# Side-chain swaps in a minibinder against an HTH deoR-type domain-containing protein

The starting design is a helical minibinder of 93 residues that has no reliably predicted position on its target, an HTH deoR-type domain-containing protein. The target sequence may cover just one domain of that protein.

Target: MAVDFYKDRFTEENLKKSGLNERQIKAVIYVKEKRKITNRDYQKEFSVSRQTATRDLTELVEKKLFKLQGTGKRDISYLLRAEQMRHK

Starting design: QKFKSLKEFFEEILRRAKRQGNRTYAALVDEFFELFEEYFEGDEDDDLDDIYDEISWAAYEAEERGEDLVEVLERAFKEAFAELERVLRRRKQ

Predicted complex (target, then binder):
């Protein structure tokens, strides 16, 4: 049951309800498969500038769909936020 | 064109962020990025990406802790300032 809840949150239908554009929806799907994405990866995967990638990724973080992981230097990546709050 | 030094540039970004008094992670990063792109004219240097990642991390961590994003970003920009000056000096000479 818990797995079903997580997958329902990240379906294309639910992601569109969150106001995401098509790049951002594909980025969520990318991270579901690849586990993480960096700003540089985003630029390459979607052929966008650093500015566009930054705007897309920060919106995903603000909407609580992505979280950041890293040491705070140059090891920053974006991952799915498993839930708005840890359940347990 | 608009700023003669990186210091003037950072001070203007911080001044704008403080004047707004509120602050989503995205709004502050977006304003910084727009001004940064004008100053560097679309530079794609990896060191600049690292600085962006450091700023993004600081803002994210502050938001998670409920801290004042403007104050945290001011500190992060100041800490990145010397490194960015070093990068610019190498490329402007």
């Amino acid at each position: 049951m818990a797995v079903d809840f997580y997958k329902d949150r990240f379906t294309e239908e639910n992601l569109k309800k969150s106001g995401l554009n098509e790049r951002q929806i594909k980025a969520v799907i990318y991270v579901k498969e690849k586990r993480k994405i960096t700003n540089r990866d985003y630029q390459k995967e979607f052929s966008v500038s650093r500015q566009t990638a930054t705007r897309d990724l920060t919106e995903l973080v603000e909407k609580k769909l992505f979280k950041l992981q890293g040491t705070g230097k140059r090891d920053i990546s974006y991952l799915l936020r498993a839930e708005q709050m840890r359940h347990k | 064109q608009k700023f003669k030094s990186l210091k003037e540039f950072f001070e203007e970004i911080l001044r704008r962020a403080k004047r707004q008094g509120n602050r989503t992670y995205a709004a502050l990063v977006d304003e910084f990025f727009e001004l940064f792109e004008e100053y560097f004219e679309g530079d794609e240097d990896d060191d600049l990406d690292d600085i962006y990642d450091e700023i993004s991390w600081a803002a994210y961590e502050a938001e998670e802790r409920g801290e004042d994003l403007v104050e945290v970003l001011e500190r992060a920009f100041k800490e990145a300032f010397a490194e960015l000056e070093r990068v610019l000096r190498r490329r402007k000479q």

All structures and outcomes here are computed, and none has been tested experimentally. Each variant is made from the running best and compared with it. Swaps are always in the binder, and residues of the other chain are marked as the target's.

## 1. S56→D

S56 lies in helix 3 and has no assignable partner while the binder's position is uncertain. With aspartate here, the modelled interaction gets weaker. The variant is also unplaced, so contacts cannot explain the loss, and the starting design stays.

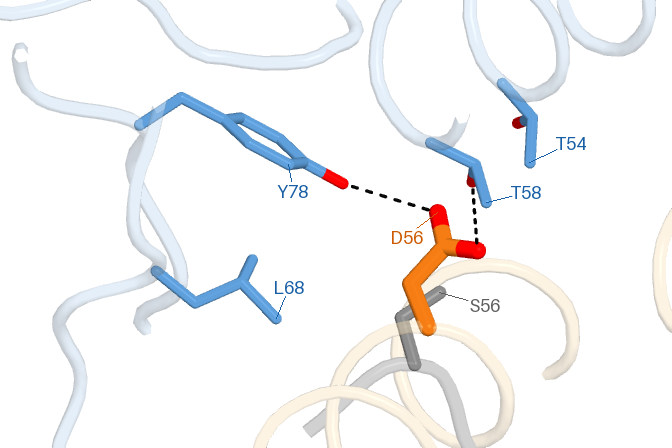
S56→D near target T54, T58, L68 and Y78, with the old side chain gray, the new one orange and target residues blue. The close-ups each come from a single predicted structure, whose polar contacts are dashed; the description keeps to bonds found in a majority of the models.

## 2. D53→N and E64→Y

Two acids in helix 3, neither with a known contact, become neutral residues. The result is a weaker modelled interaction, and both swaps are dropped. There is still no dependable binding geometry, and their effects cannot be separated.

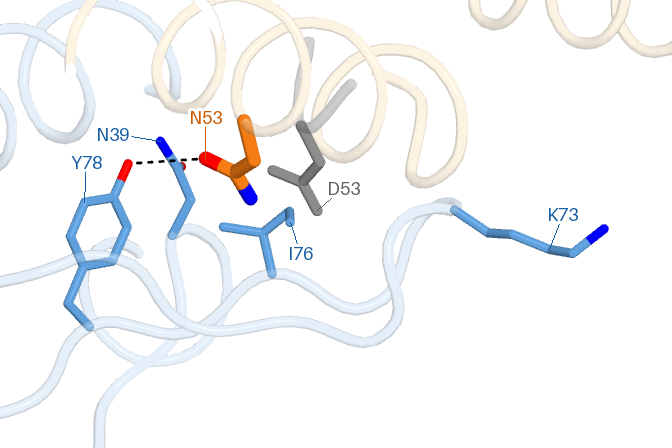
D53→N with target N39, K73, I76 and Y78.

## 3. E54→Q

E54, another helix 3 acid without a defined partner, becomes the matching amide. The modelled interaction is about the same. Removing this charge does not settle the binder's position, and the starting design remains the running best.

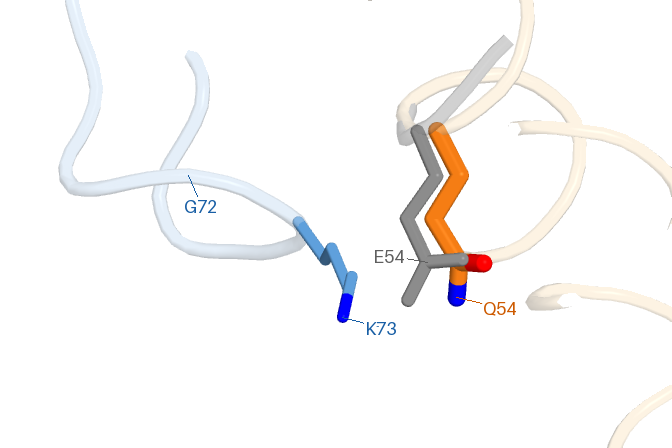
E54→Q beside target G72 and K73.

## 4. Y25→L and D45→L

Leucine replaces both Y25 in helix 2 and D45 in the loop after it, neither of which has an established contact. The pair weakens the modelled interaction and is discarded. Placement remains uncertain, leaving no structural explanation.

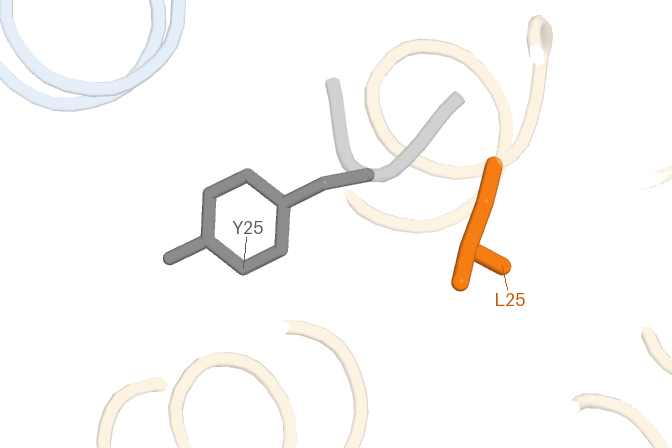
Y25→L with the old binder laid onto the new pose and no target residue near enough to draw.

## 5. D46→E

D46, at the start of helix 3 and so far without an identifiable partner, is lengthened by one carbon. The modelled interaction gets stronger, making this variant the running best.

The binder now has a credible pose, in which E46 lies against target R40 and forms a salt bridge with it. Since the charge is unchanged, the gain probably comes from glutamate's longer reach.

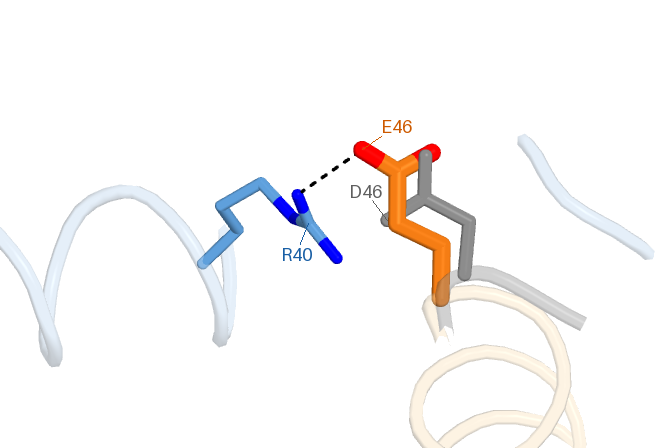
D46→E next to target R40.

## 6. E41→G and W57→F

Loop residue E41 makes no lasting contact with the target, whereas W57 in helix 3 covers target L68, Q69, G70, G72 and I76. Together the swaps strengthen the modelled interaction, and both are carried forward.

G41 likewise has no regular partner. F57 keeps the same patch apart from target G72, and binder D49 loses its packing against target R50. The smaller ring may fit more easily, or glycine may relax the loop, but neither swap is tested alone.

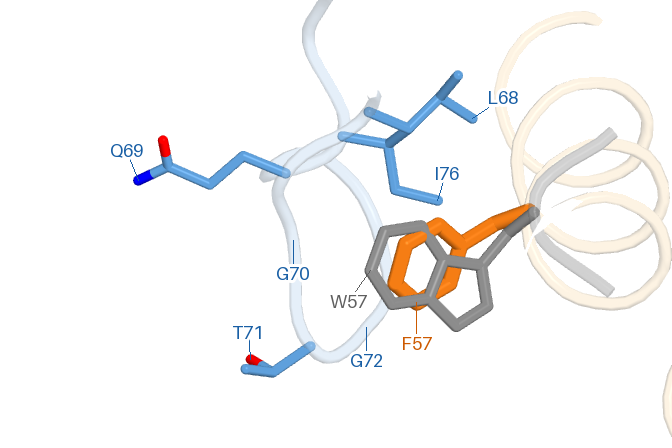
W57→F among target L68, Q69, G70, T71, G72 and I76.

## 7. F33→V

F33 in helix 2, which has no consistent target contact, shrinks to valine. A stronger modelled interaction results, and V33 joins the running best.

The valine nestles against target Q51 and T54. A compact branched side chain plausibly fits this face of the target helix more closely than a bulky ring does.

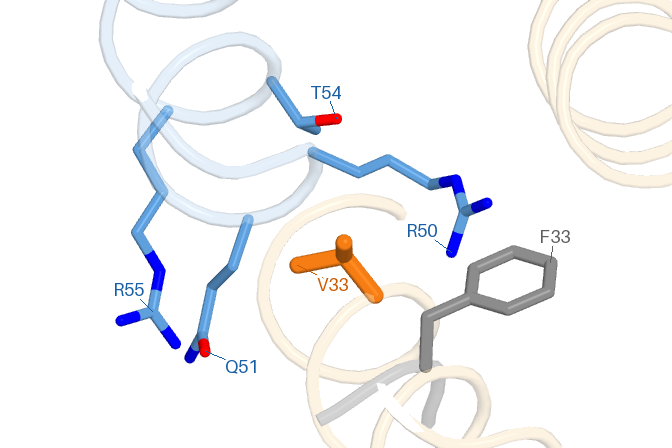
F33→V with target R50, Q51, T54 and R55.

## 8. D43→Q

Loop residue D43 only grazes target R50. Changing it to glutamine makes the modelled interaction weaker, so the aspartate stays.

The backbone of Q43 hydrogen-bonds to target R50, while binder V29 gains contact with target T58 and binder F57 with target T71. These additions do not explain the loss. One possibility is that a negative charge near the arginine is useful even without close contact.

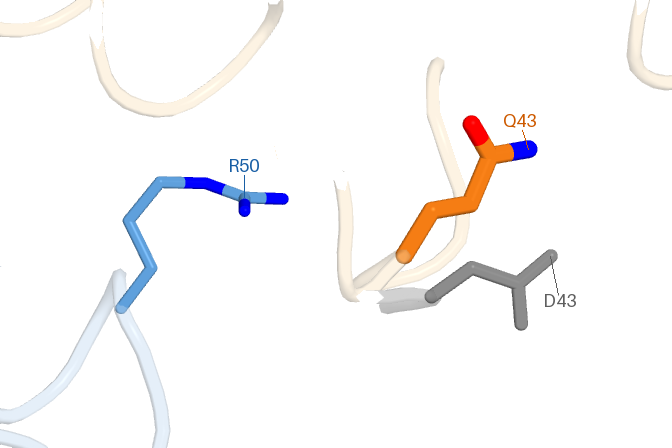
D43→Q beside target R50.

## 9. D30→F and E44→D

D30 in helix 2 rests against target R55 and forms a salt bridge with it, while loop residue E44 just brushes target R40. With both swapped, the modelled interaction becomes stronger, and this is the new running best.

F30 gives up the salt bridge but lies across target R55 and T58, and D44 gains a salt bridge with target R40. An aromatic ring can suit arginine's long, flat-ended side chain and threonine's methyl group, while the shorter acid may aim its charge better. Either or both could account for the gain.

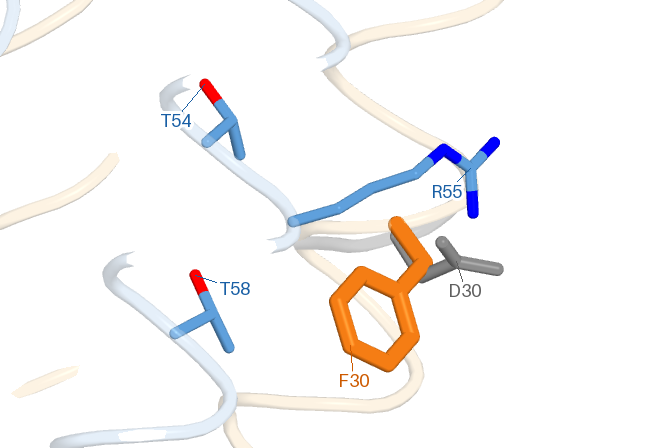
D30→F with target T54, R55 and T58.

## 10. Y25→F, V33→L, E37→F and D53→K

In helix 2, Y25 touches target T58 and V61, and V33 touches target R50, Q51 and T54. E37 lies along target R50 and Q51, forming a salt bridge with the arginine. In helix 3, D53 meets target I76. The modelled interaction gets far weaker with these swaps, and none is kept.

The binder can no longer be placed with confidence. Losing the E37 salt bridge, adding a lysine near a basic surface and crowding position 33 are all plausible causes, but this variant cannot distinguish them.

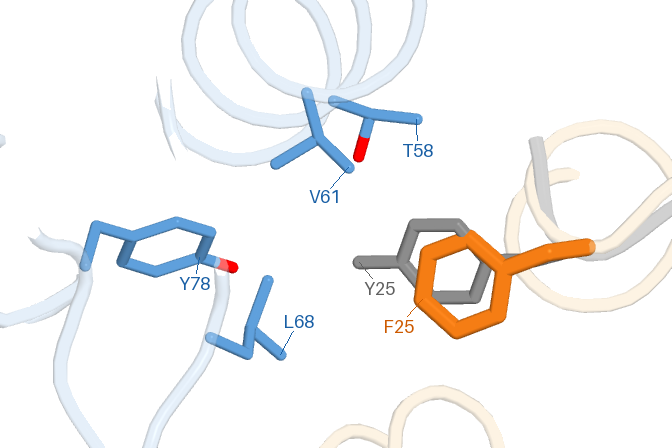
Y25→F with target T58, V61, L68 and Y78, the variant laid onto the earlier design's pose.

## 11. D50→N

D50 in helix 3 sits against target R74 and forms a salt bridge with it. Asparagine leaves the modelled interaction essentially unchanged, and the running best keeps D50.

N50 preserves the contact without the salt bridge. That charge pair therefore seems dispensable, perhaps because binder D47 also pairs with target R74.

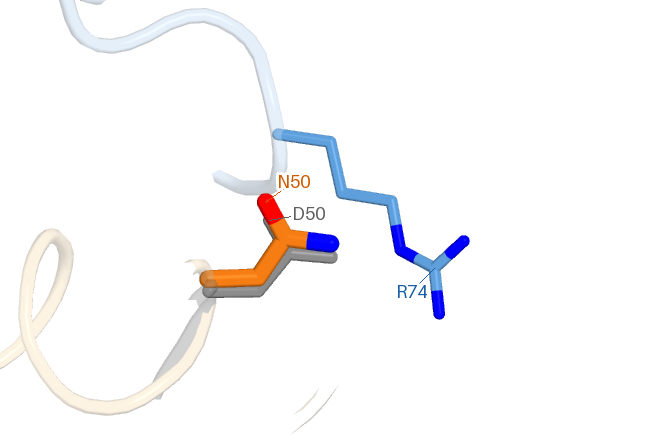
D50→N next to target R74.

## 12. D45→G and D53→S

Loop residue D45 makes only glancing contact with target R40 and R50, and D53 leans on target I76. This pair yields a much weaker modelled interaction and is set aside.

G45 and S53 keep the same contacts, and the only loss is between binder E54 and target I76. So small a change in contacts does not explain so large a drop.

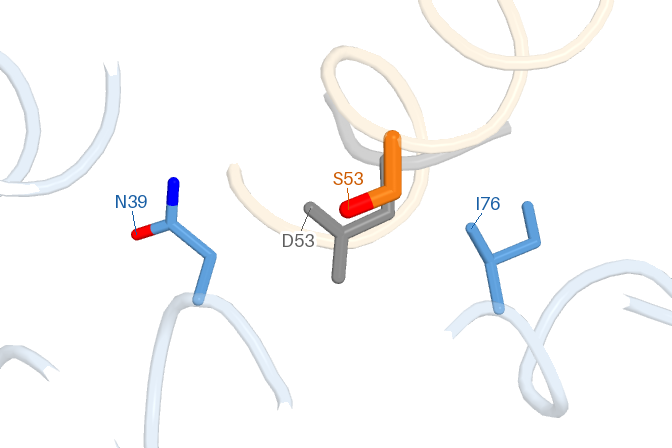
D53→S, made alongside D45→G, with target N39 and I76.

## 13. D53→S

The serine swap is now made alone, at the aspartate adjoining target I76. There is little change in the modelled interaction, so the running best stays as it is.

S53 still touches target I76, binder E54 again loses that contact, and binder D44 gains a salt bridge with target K44. The drop in variant 12 thus points to D45→G, alone or in combination with the serine. D45 may help shape the loop or supply negative charge near target R40 and R50.

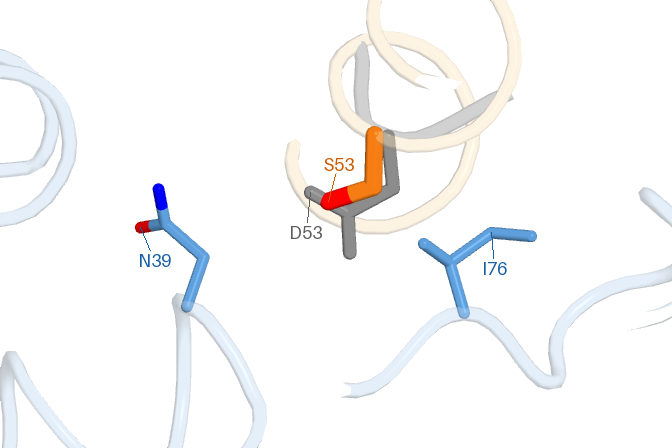
D53→S alone, with target N39 and I76.

## 14. F57→S

The ring of F57 spans target L68, Q69, G70 and I76. Cutting it back to serine weakens the modelled interaction, and F57 is retained.

S57 reaches only target I76, and binder Y60 loses its hydrogen bond to the backbone of target L68. This stretch of strand and loop seems to need a broad side chain, since tryptophan and phenylalanine both cover it and serine does not.

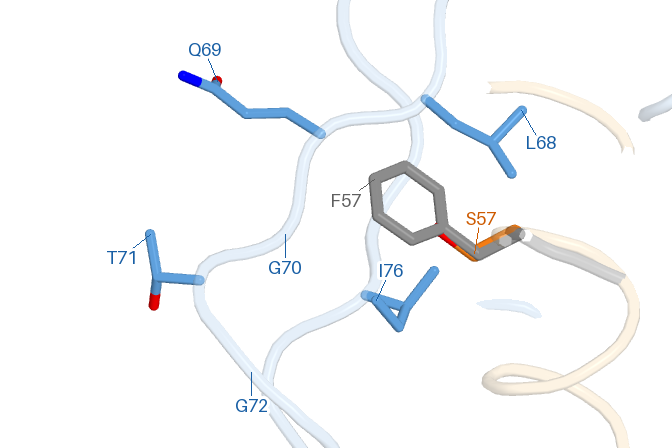
F57→S among target L68, Q69, G70, T71, G72 and I76.

## 15. E34→S, E37→Y, L48→R and D53→I

E34 in helix 2 skims target Q51, and L48 in helix 3 skims target R50. E37 contacts both of those target residues, with a salt bridge to R50, and D53 touches target I76. The combination makes the modelled interaction far weaker and is not carried forward.

No trustworthy pose remains. As in variant 10, the E37 acid is removed and a positive charge is added, which suggests a poorer match to the target's arginines. Neither variant isolates the cause.

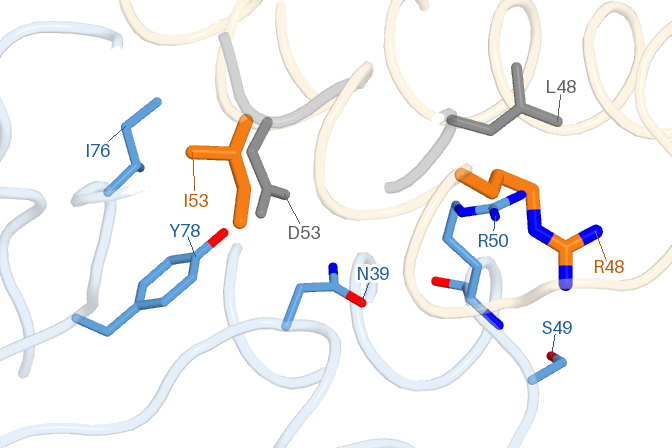
D53→I and L48→R with target N39, S49, R50, I76 and Y78, the variant laid onto the earlier design's pose.

## 16. A26→K, D47→E, Y52→S and D53→S

A26 in helix 2 touches target E62. In helix 3, D47 forms a salt bridge with target R74, Y52 lies against target R50 and T54 with a hydrogen bond to the threonine, and D53 meets target I76. The modelled interaction gets stronger, and all four swaps are kept.

K26 extends along target T58 and E62 and forms a salt bridge with target E59. E47 keeps its salt bridge and now also rests against target R74. S52 scarcely reaches target R50, and S53 stays on target I76. Elsewhere, binder F30 gains contact with target E59, and binder R86 comes close to the like-charged target R74. Binder E54 leaves target I76, and binder Y60 loses its hydrogen bond to the backbone of target L68.

A lysine beside an acidic patch and a longer acid beside an arginine may outweigh the lost tyrosine contacts. Only D53→S has been tried alone, with little effect, so no single swap can take the credit.

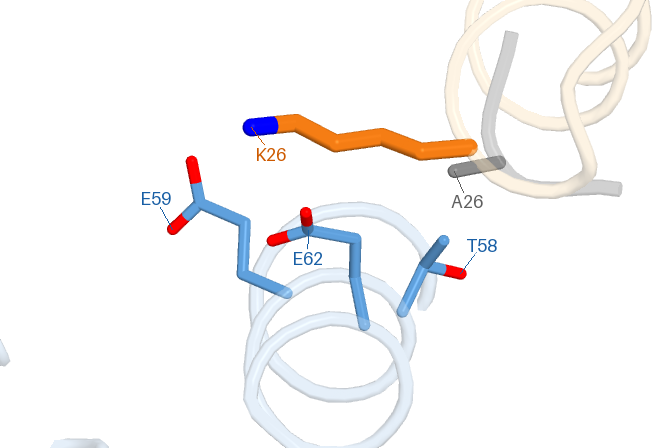
A26→K with target T58, E59 and E62.

## The overall best design

Variant 16 is the overall best, with a confidently predicted interface and a far stronger modelled interaction than the starting design. It carries A26→K, D30→F, F33→V, E41→G, E44→D, D46→E, D47→E, Y52→S, D53→S and W57→F.

Final sequence: QKFKSLKEFFEEILRRAKRQGNRTYKALVFEFVELFEEYFGGDDDEELDDISSEISFAAYEAEERGEDLVEVLERAFKEAFAELERVLRRRKQ

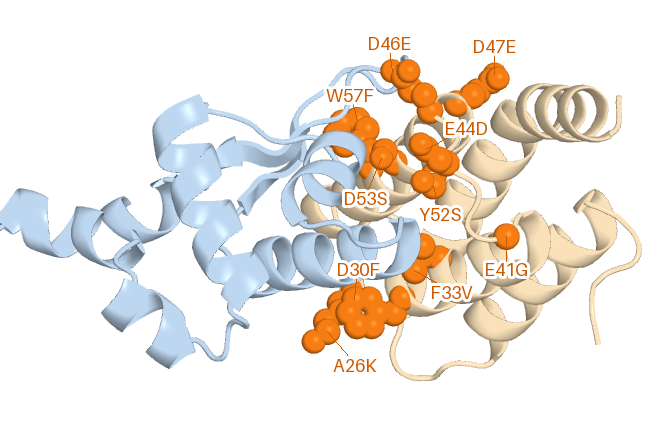
The whole final complex, with the target pale blue, the binder pale orange and side chains that differ from the start as orange spheres.

## What this target wants from a binder

The predictions favor acids facing the target's arginines. Binder D44, E46 and D49 gather at target R40, binder E37 and D49 pair with target R50, and binder E47, E54 and E83 pair with target R74. Binder E64 meets target R81. Length can matter as well as charge, with glutamate preferred over aspartate at position 46.

They also favor shape-matched packing. Helix 2 lays Y25, V29, F30 and V33 along the target helix from Q51 to V61, with valine preferred to phenylalanine at position 33. Helix 3 brings aromatic F57 and Y60 to the strand around target L68. Positive charge has a place at position 26, facing target E59 and E62, although K26 and F30 are supported only by combined swaps. Position 50 tolerates asparagine, and position 53 tolerates serine.

The predictions argue against replacing the ring at position 57 with a small polar side chain, and against removing the loop acid D43 or, probably, D45, however slight their contacts can look. They also disfavor combinations that remove E37 while adding positive charge at position 48 or 53.